The target is the FliG C-terminal domain-containing flagellar motor switch protein from Thiomicrorhabdus.

Target sequence: MRVGIKKVQENEWLVHIGPASIKLDHFSVALLNITLQNMLALEDGAEHSSSNSYIELGLRIKELKALDVQKLLHELDNADLVVMMQVAEDNDLNSLIINNSGAILAKQLEMDLQAKRQLDEEQAKDAIRRIVMKMFELEGKGQIEFINENTQYI

Starting minibinder: MTDEKAAEILRGLVSGELEPQELTPKERKVQISITMFILSIVKYQEEEPGNNIGKEYWVEVPVN

Backbone model:
């Protein structure tokens, strides 16, 4: 099977599988990285969900320093934040976001989290996608940095 | 596996509409190879200085 990849612009690739073409963006690449790990680890019949892969990407907010979380929150739609916090159900994420929010936003987030809404899966994925794409945009501009182990031997 | 089937699977994986456990072991092995190739090229381009726009790479992925 002949497979090709061409970079067509910044953060955009075209993949060829014979005559077929698949367009990728930065989010697609990030999702594929998680999907690869899941495919490699699928030995014991563990259940995997694309919703959980989206949540895993959204949880990368926890890899940001407090100042960088504040920068991110200024760029996001508060409705998207609430949706992600509701579906992720991660207390550490919620504390991090609330503690780095202004008093008005923090109060609104706490109230909205208590509302316990039933969310459409596609709406939740779209909200998380927007948040993650904003993180990638700000990182690409050098405005935020993920706390990664980038050990280089000189 | 046909080129069309492999492309359909990749589209499902990148959209999140298809779960890895829905694949047969053969399908999953092929998609692992395709995905490893894609990610290796993207990582290579991120680490390489200069303009990578328009650069194209090809691989033969074994099937069956």
């Amino acid at each position: 099977m002949r497979v090709g990849i061409k970079k067509v612009q910044e953060n955009e690739w075209l993949v060829h599988i014979g005559p077929a073409s698949i367009k990728l963006d930065h989010f697609s690449v990030a999702l594929l990285n998680i999907t690869l790990q899941n495919m490699l680890a699928l030995e014991d019949g563990a259940e995997h969900s694309s919703s959980n892969s989206y949540i895993e990407l959204g949880l990368r907010i926890k890899e940001l320093k407090a100042l960088d979380v504040q920068k991110l929150l200024h760029e996001l739609d508060n409705a998207d934040l609430v949706v992600m916090m509701q579906v992720a159900e991660d207390n550490d994420l919620n504390s991090l976001i609330i503690n780095n929010s202004g008093a008005i936003l923090a109060k609104q987030l706490e109230m909205d989290l208590q509302a316990k809404r039933q969310l459409d899966e596609e709406q939740a994925k779209d909200a998380i996608r927007r948040i993650v794409m904003k993180m990638f945009e700000l990182e690409g501009k050098g405005q935020i940095e993920f706390i990664n182990e980038n050990t280089q031997y000189i | 596996m046909t080129d069309e089937k492999a492309a359909e699977i990749l589209r499902g994986l990148v959209s999140g509409e298809l779960e890895p456990q829905e694949l047969t072991p053969k399908e999953r092995k092929v998609q692992i190879s395709i995905t490893m190739f894609i990610l290796s090229i993207v990582k290579y381009q991120e680490e390489e200085p200069g303009n990578n726009i328009g650069k194209e790479y090809w691989v033969e992925v074994p099937v069956n």

All structures here are computer models, and their estimated effects on binding have not been tested experimentally.

## Design 1: V42R+E60T

We begin with two swaps in the binder. V42, in its second helix, rests against the target's W13 and V29, while E60, in its strand, hydrogen-bonds to the backbone of target M1.

Predicted binding is about the same, so the starting design remains our template, the one we build on. R42 keeps both contacts, perhaps through its hydrocarbon stem, and T60 gives up the bond at little apparent cost.

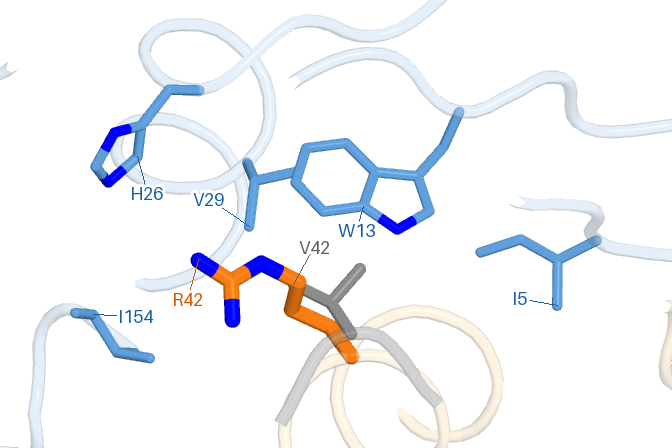
V42R near target W13 and V29, with the old side chain gray, the new one orange and target residues blue. Throughout, dashed lines are the polar contacts of just the one model drawn; a bond that most other predictions lack is treated as absent in the text.

## Design 2: M1L+D3Q+N52P

The binder's M1 meets the target's own M1, D3 lies against target I17 and G18, and N52 grazes target K7.

In silico, this ties with the template, which stays. L1 keeps its contact, Q3 retains I17, and P52 makes no lasting contact. These peripheral positions seem forgiving.

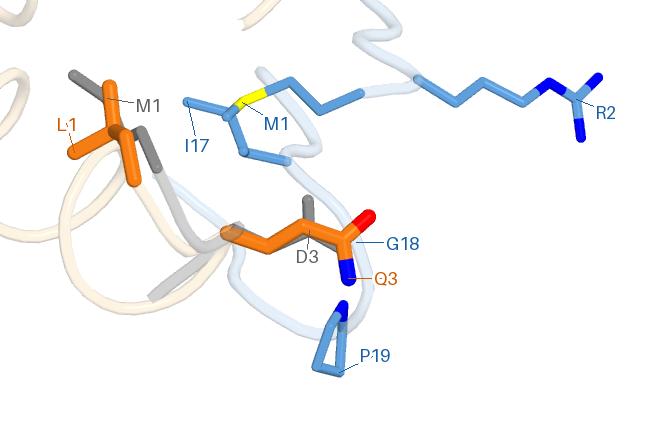
D3Q and M1L beside target M1, I17 and G18.

## Design 3: L23K+L39E

Loop residue L23 only brushes target M39. L39, in the second helix, nestles among the target's V29, L32, N33 and L36.

The design is predicted to bind worse, and we drop it. K23 is as peripheral as before, but E39 keeps only N33. A carboxylate probably suits this hydrophobic patch poorly, though neither swap is tested alone.

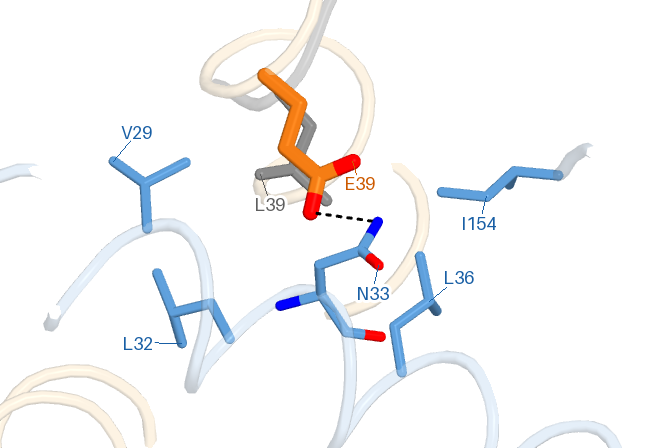
L39E among target V29, L32, N33 and L36.

## Design 4: V42I+W58F+P62D

V42 touches the target's W13 and V29, and strand residue W58 covers its R2, V3, G4 and H16. P62 has no regular partner.

The modelled result is a draw, leaving the template unchanged. I42 adds target I5, F58 keeps only R2 and G4, and D62 stays free. Small gains and losses may cancel.

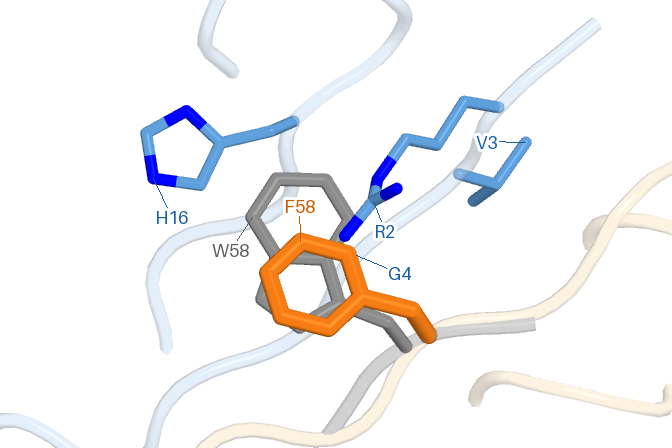
W58F over target R2, V3, G4 and H16.

## Design 5: L13A+P20M+E60D

L13, in the first helix, leans on target T35, and loop residue P20 on target M39. E60 bonds to the target's M1 backbone.

Predicted binding hardly moves, and nothing carries forward. A13 and D60 make only glancing contacts, while M20 reaches target N38 as well as M39, possibly compensating.

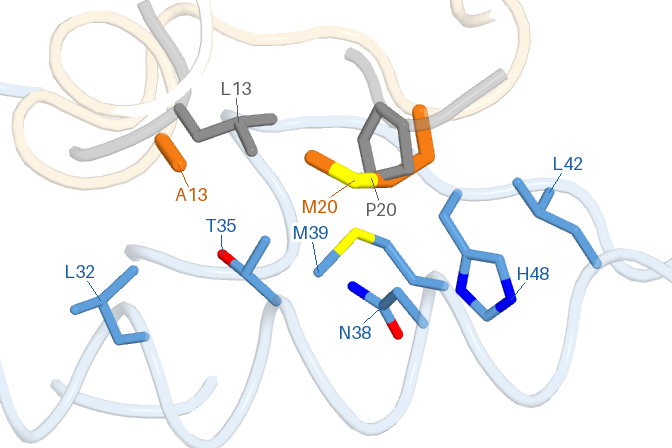
P20M and L13A near target T35, N38 and M39.

## Design 6: T35S

The binder's T35, in the second helix, sits against the target's L32 and L36.

This single swap outperforms in silico and gives us a new template. S35 keeps both neighbors, and the first helix gains contacts: D3 with target P19, A7 with target I22, and L13 with target M39. Removing a methyl group may let the binder settle closer.

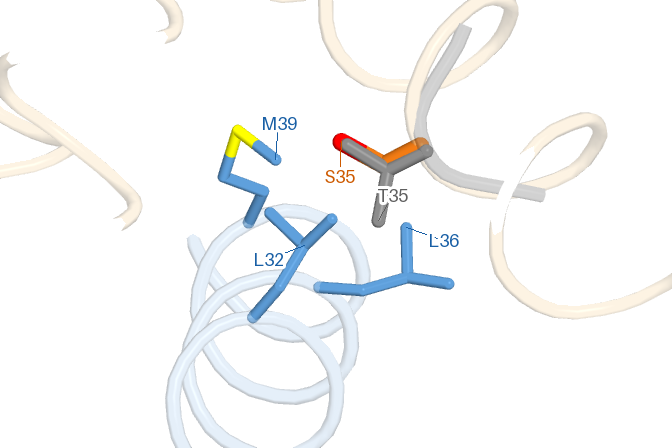
T35S beside target L32, L36 and M39.

## Design 7: L10M+E19Q+F37I

L10 touches the target's I17, I22 and L32. Loop residue E19 hydrogen-bonds to both the backbone and side chain of target S50, and F37 lies across target V3, G4 and I5.

The design comes out level in silico, so we keep the template. M10 preserves all three contacts, while I37 merely skims I5. Q19 moves its hydrogen bonds to target S53, suggesting that a neutral polar group can also hold this region.

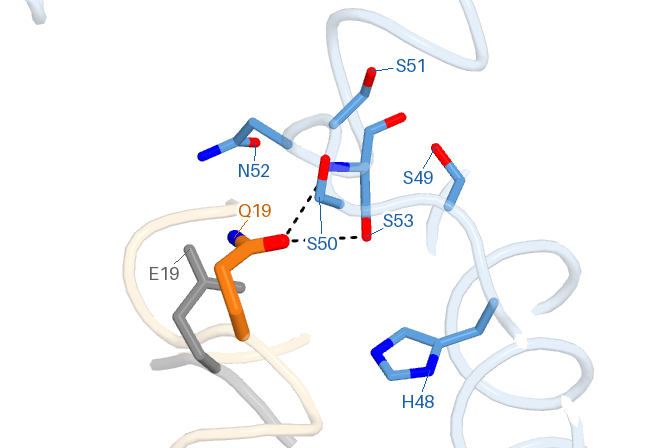
E19Q alongside target S50, N52 and S53.

## Design 8: R11N+I38D

R11, in the first helix, touches target I22 and bonds to the backbone of target S21. I38, in the second, is surrounded by the target's I5, V15, L24 and L32.

The pair underperforms in silico and is set aside. N11 loses the hydrogen bond, and D38 loses both leucines. Putting a charge in so oily a pocket is the likelier problem.

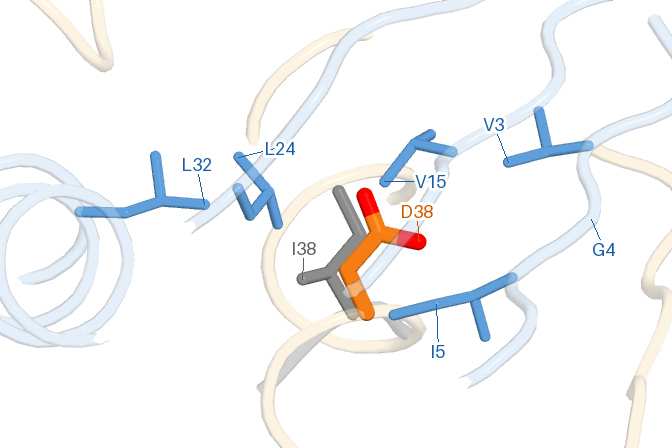
I38D among target I5, V15, L24 and L32.

## Design 9: I38V+I53E

Again we swap I38, with its four hydrophobic partners, now together with I53, a loop residue resting on target Q9.

There is no clear predicted change, and the template stands. E53 makes only faint contacts. V38 loses the same target leucines as aspartate did, so staying nonpolar may matter more than filling the pocket.

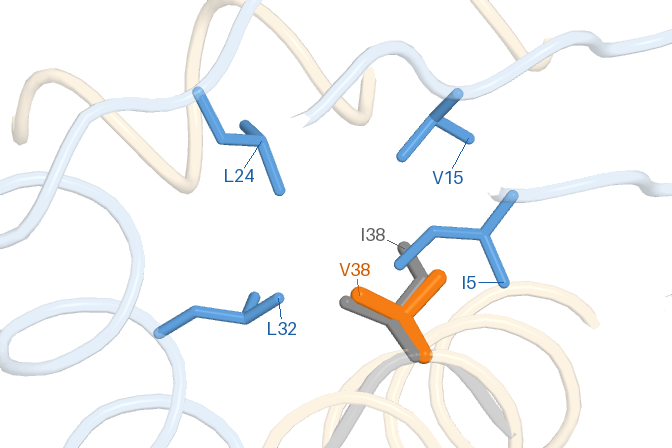
I38V with target I5, V15, L24 and L32.

## Design 10: I53E+K55I

I53 touches target Q9, and K55 pairs backbone to backbone with target K7, where the binder's strand joins the target's.

This design matches the template in silico without replacing it. E53 meets target K7 but sits near the like-charged target E10. I55 loses the backbone bond, while binder E56 gains a hydrogen bond to target H16, which may offset it.

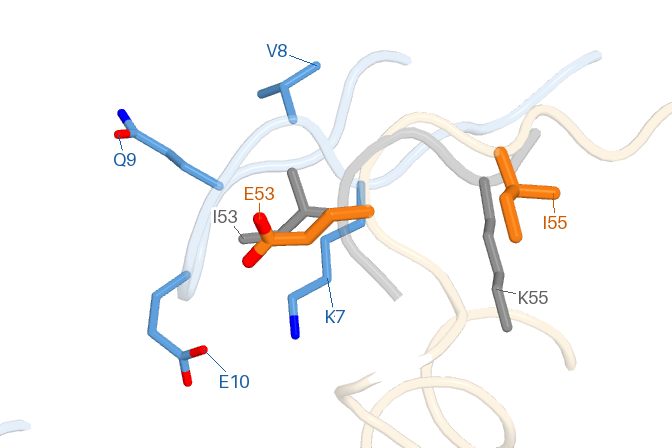
I53E and K55I near target K7, Q9 and E10.

## Design 11: V59T

Farther along the strand, the binder's V59 hydrogen-bonds through its backbone to target V3.

The design is predicted to bind worse, so the template keeps valine. Threonine has a similar shape, with a hydroxyl replacing a methyl, and the backbone bond survives. The contacts offer no explanation.

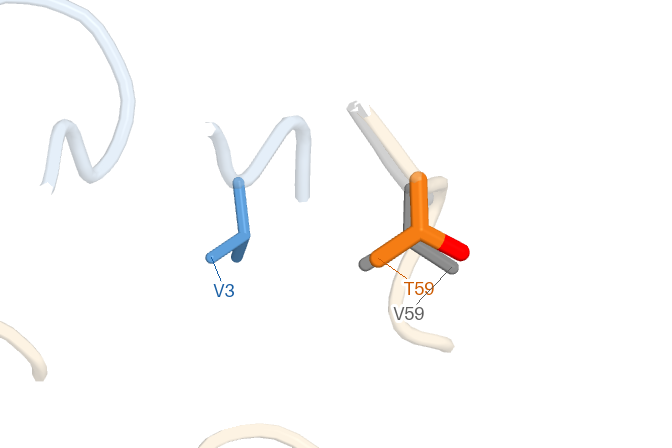
V59T opposite target V3.

## Design 12: R11E+M36K+V59T

R11 contacts the target's S21 backbone and I22, M36 in the second helix touches target L36, and V59 pairs with target V3.

Together, these swaps are predicted to bind better, and all three enter the template. E11 loses the hydrogen bond and only grazes I22, while K36 and T59 keep the old contacts. Since V59T alone underperforms, the gain probably involves the other swaps or the combination, but the contacts do not show how.

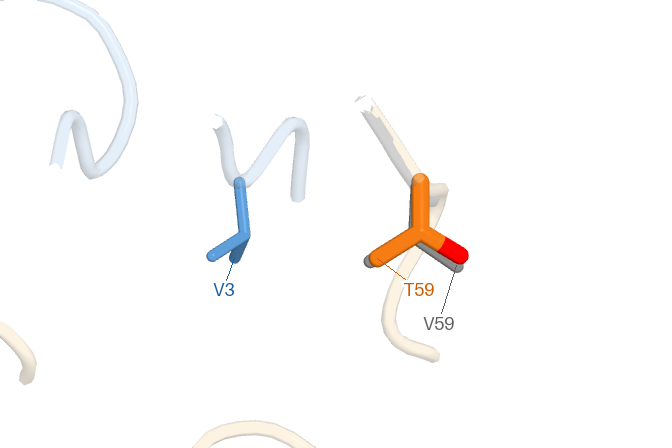
V59T and target V3.

## Design 13: Q21N+I53V

Loop residue Q21 touches target L42 and hydrogen-bonds to the backbone of target H48. I53 rests on target Q9.

This one underperforms in silico, and we leave it behind. V53 retains Q9 and N21 retains L42, but the H48 bond disappears. Asparagine, one carbon shorter, may simply fail to reach.

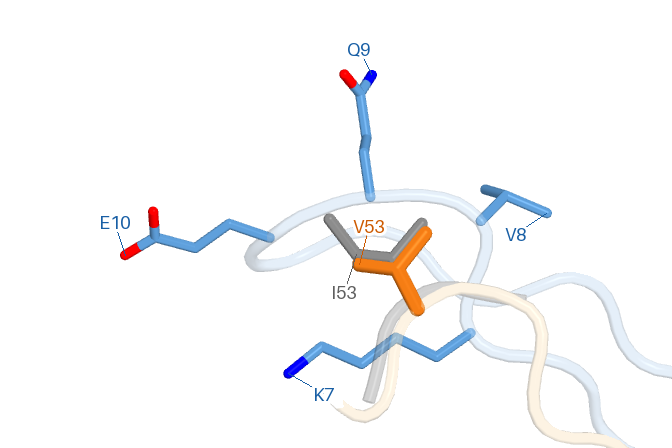
I53V near target K7 and Q9.

## Design 14: L13A+E19M

L13 now lies against the target's T35 and M39, while E19 makes its hydrogen bonds to target S50.

Predicted binding is far worse, so the template stays. A13 keeps T35, adding a backbone bond, but loses M39. M19 has no stable partner, and the backbone bonds from binder S15 and G16 to target Y54 and S50 vanish too. Designs containing L13A or E19Q held level earlier, so I suspect methionine, whose side chain cannot supply the polar anchor.

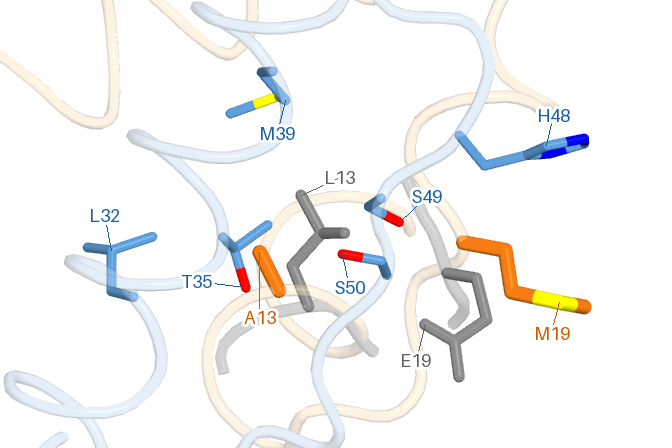
L13A and E19M with target T35, M39, S49 and S50.

## Design 15: I38T+I53D+K55L

In this template, I38 touches the target's V15 and L32, I53 touches its Q9, and K55 pairs with its K7 backbone.

The trio underperforms by a wide margin in silico and is discarded. T38 contacts target I5 and L32, D53 loses touch, and both binder G54 and L55 lose their backbone bonds to K7. A hydroxyl in the hydrophobic pocket and a fraying strand could each contribute.

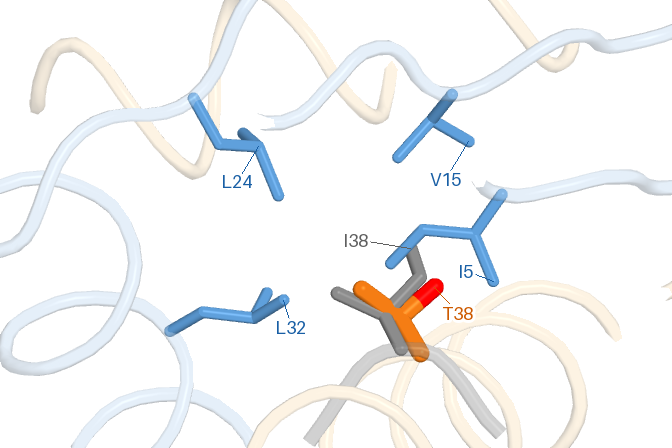
I38T amid target I5, V15, L24 and L32.

## Design 16: V14A+S33E

V14, in the first helix, presses against the target's L24, S28 and L32. S33, in the second, has no consistent target contact.

The design is predicted to bind better and becomes the template. A14 touches the target only lightly and E33 stays unengaged, while binder E11 gains target I22 and I38 regains target I5. Alanine may ease crowding, or glutamate may stabilize the helix; we cannot separate the two.

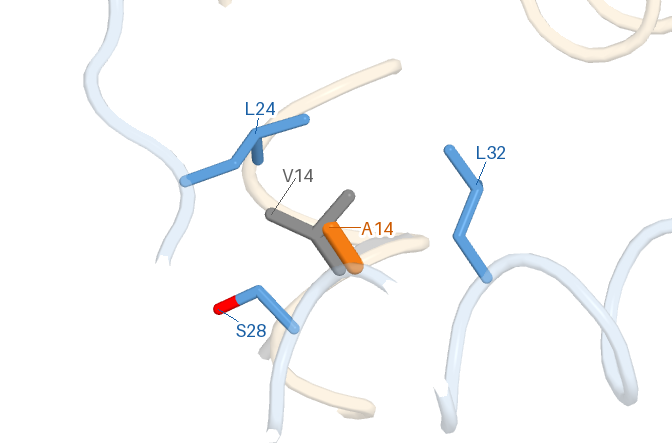
V14A facing target L24, S28 and L32.

## Design 17: D3E+A7M+E60D

D3 touches the target's I17, G18 and P19, A7 touches its I17, and E60 bonds to its M1 backbone.

In silico the result is essentially unchanged, and the template holds. M7 spreads across target H16, I17, A20, S21 and I22, E3 trades P19 for M1, and D60 loses its bond. The broader contact at position 7 brings no net benefit in this combination.

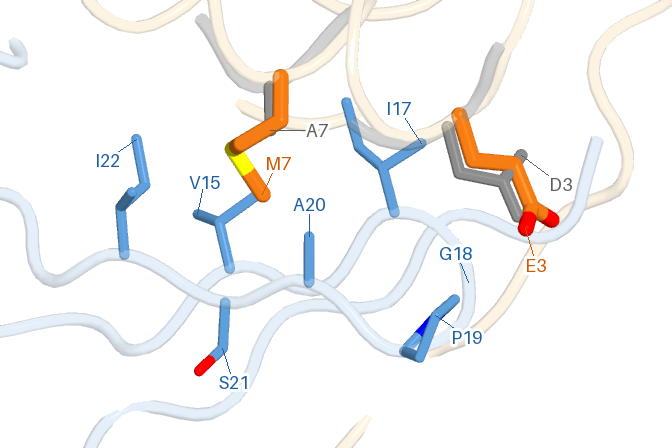
D3E and A7M near target I17, G18, A20 and I22.

## What the target wants

The best overall is design 16, carrying R11E+V14A+S33E+T35S+M36K+V59T. It is predicted to bind far better than the start, with a confidently modelled interface.

Final sequence: MTDEKAAEILEGLASGELEPQELTPKERKVQIEISKFILSIVKYQEEEPGNNIGKEYWTEVPVN

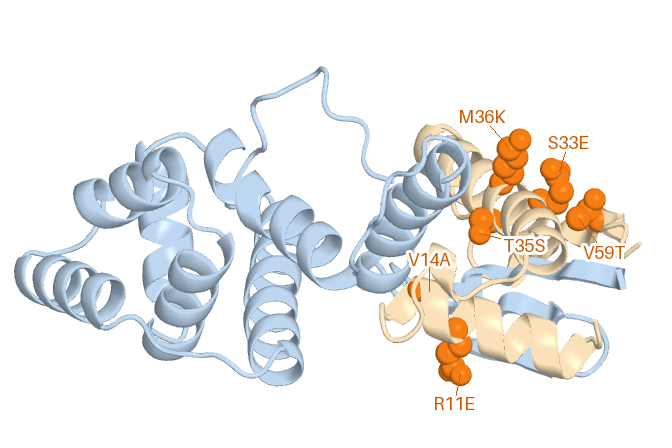
The final complex, with the target pale blue, the binder pale orange and the changed side chains as orange spheres.

The predictions favor a binder that holds on in three ways. First, its helices cover the hydrophobic surface around target I5, V15, I22, L32 and L36, using nonpolar residues at binder positions 10, 38 and 39. Small side chains suit this interface too: serine at 35 and, less certainly, alanine at 14.

Second, its loop offers hydrogen bonds, with glutamate or glutamine at 19 for the target's serines and glutamine at 21 for target H48. Third, binder residues 54 to 61 pair through their backbone with target M1, V3, I5 and K7, with some latitude in side chains at 58 and 60.

The predictions argue against acidic residues at 38 or 39, threonine at 38, methionine at 19, a shortened side chain at 21, and V59T on its own. Apart from the last, these warnings are inferred from swaps made in combination.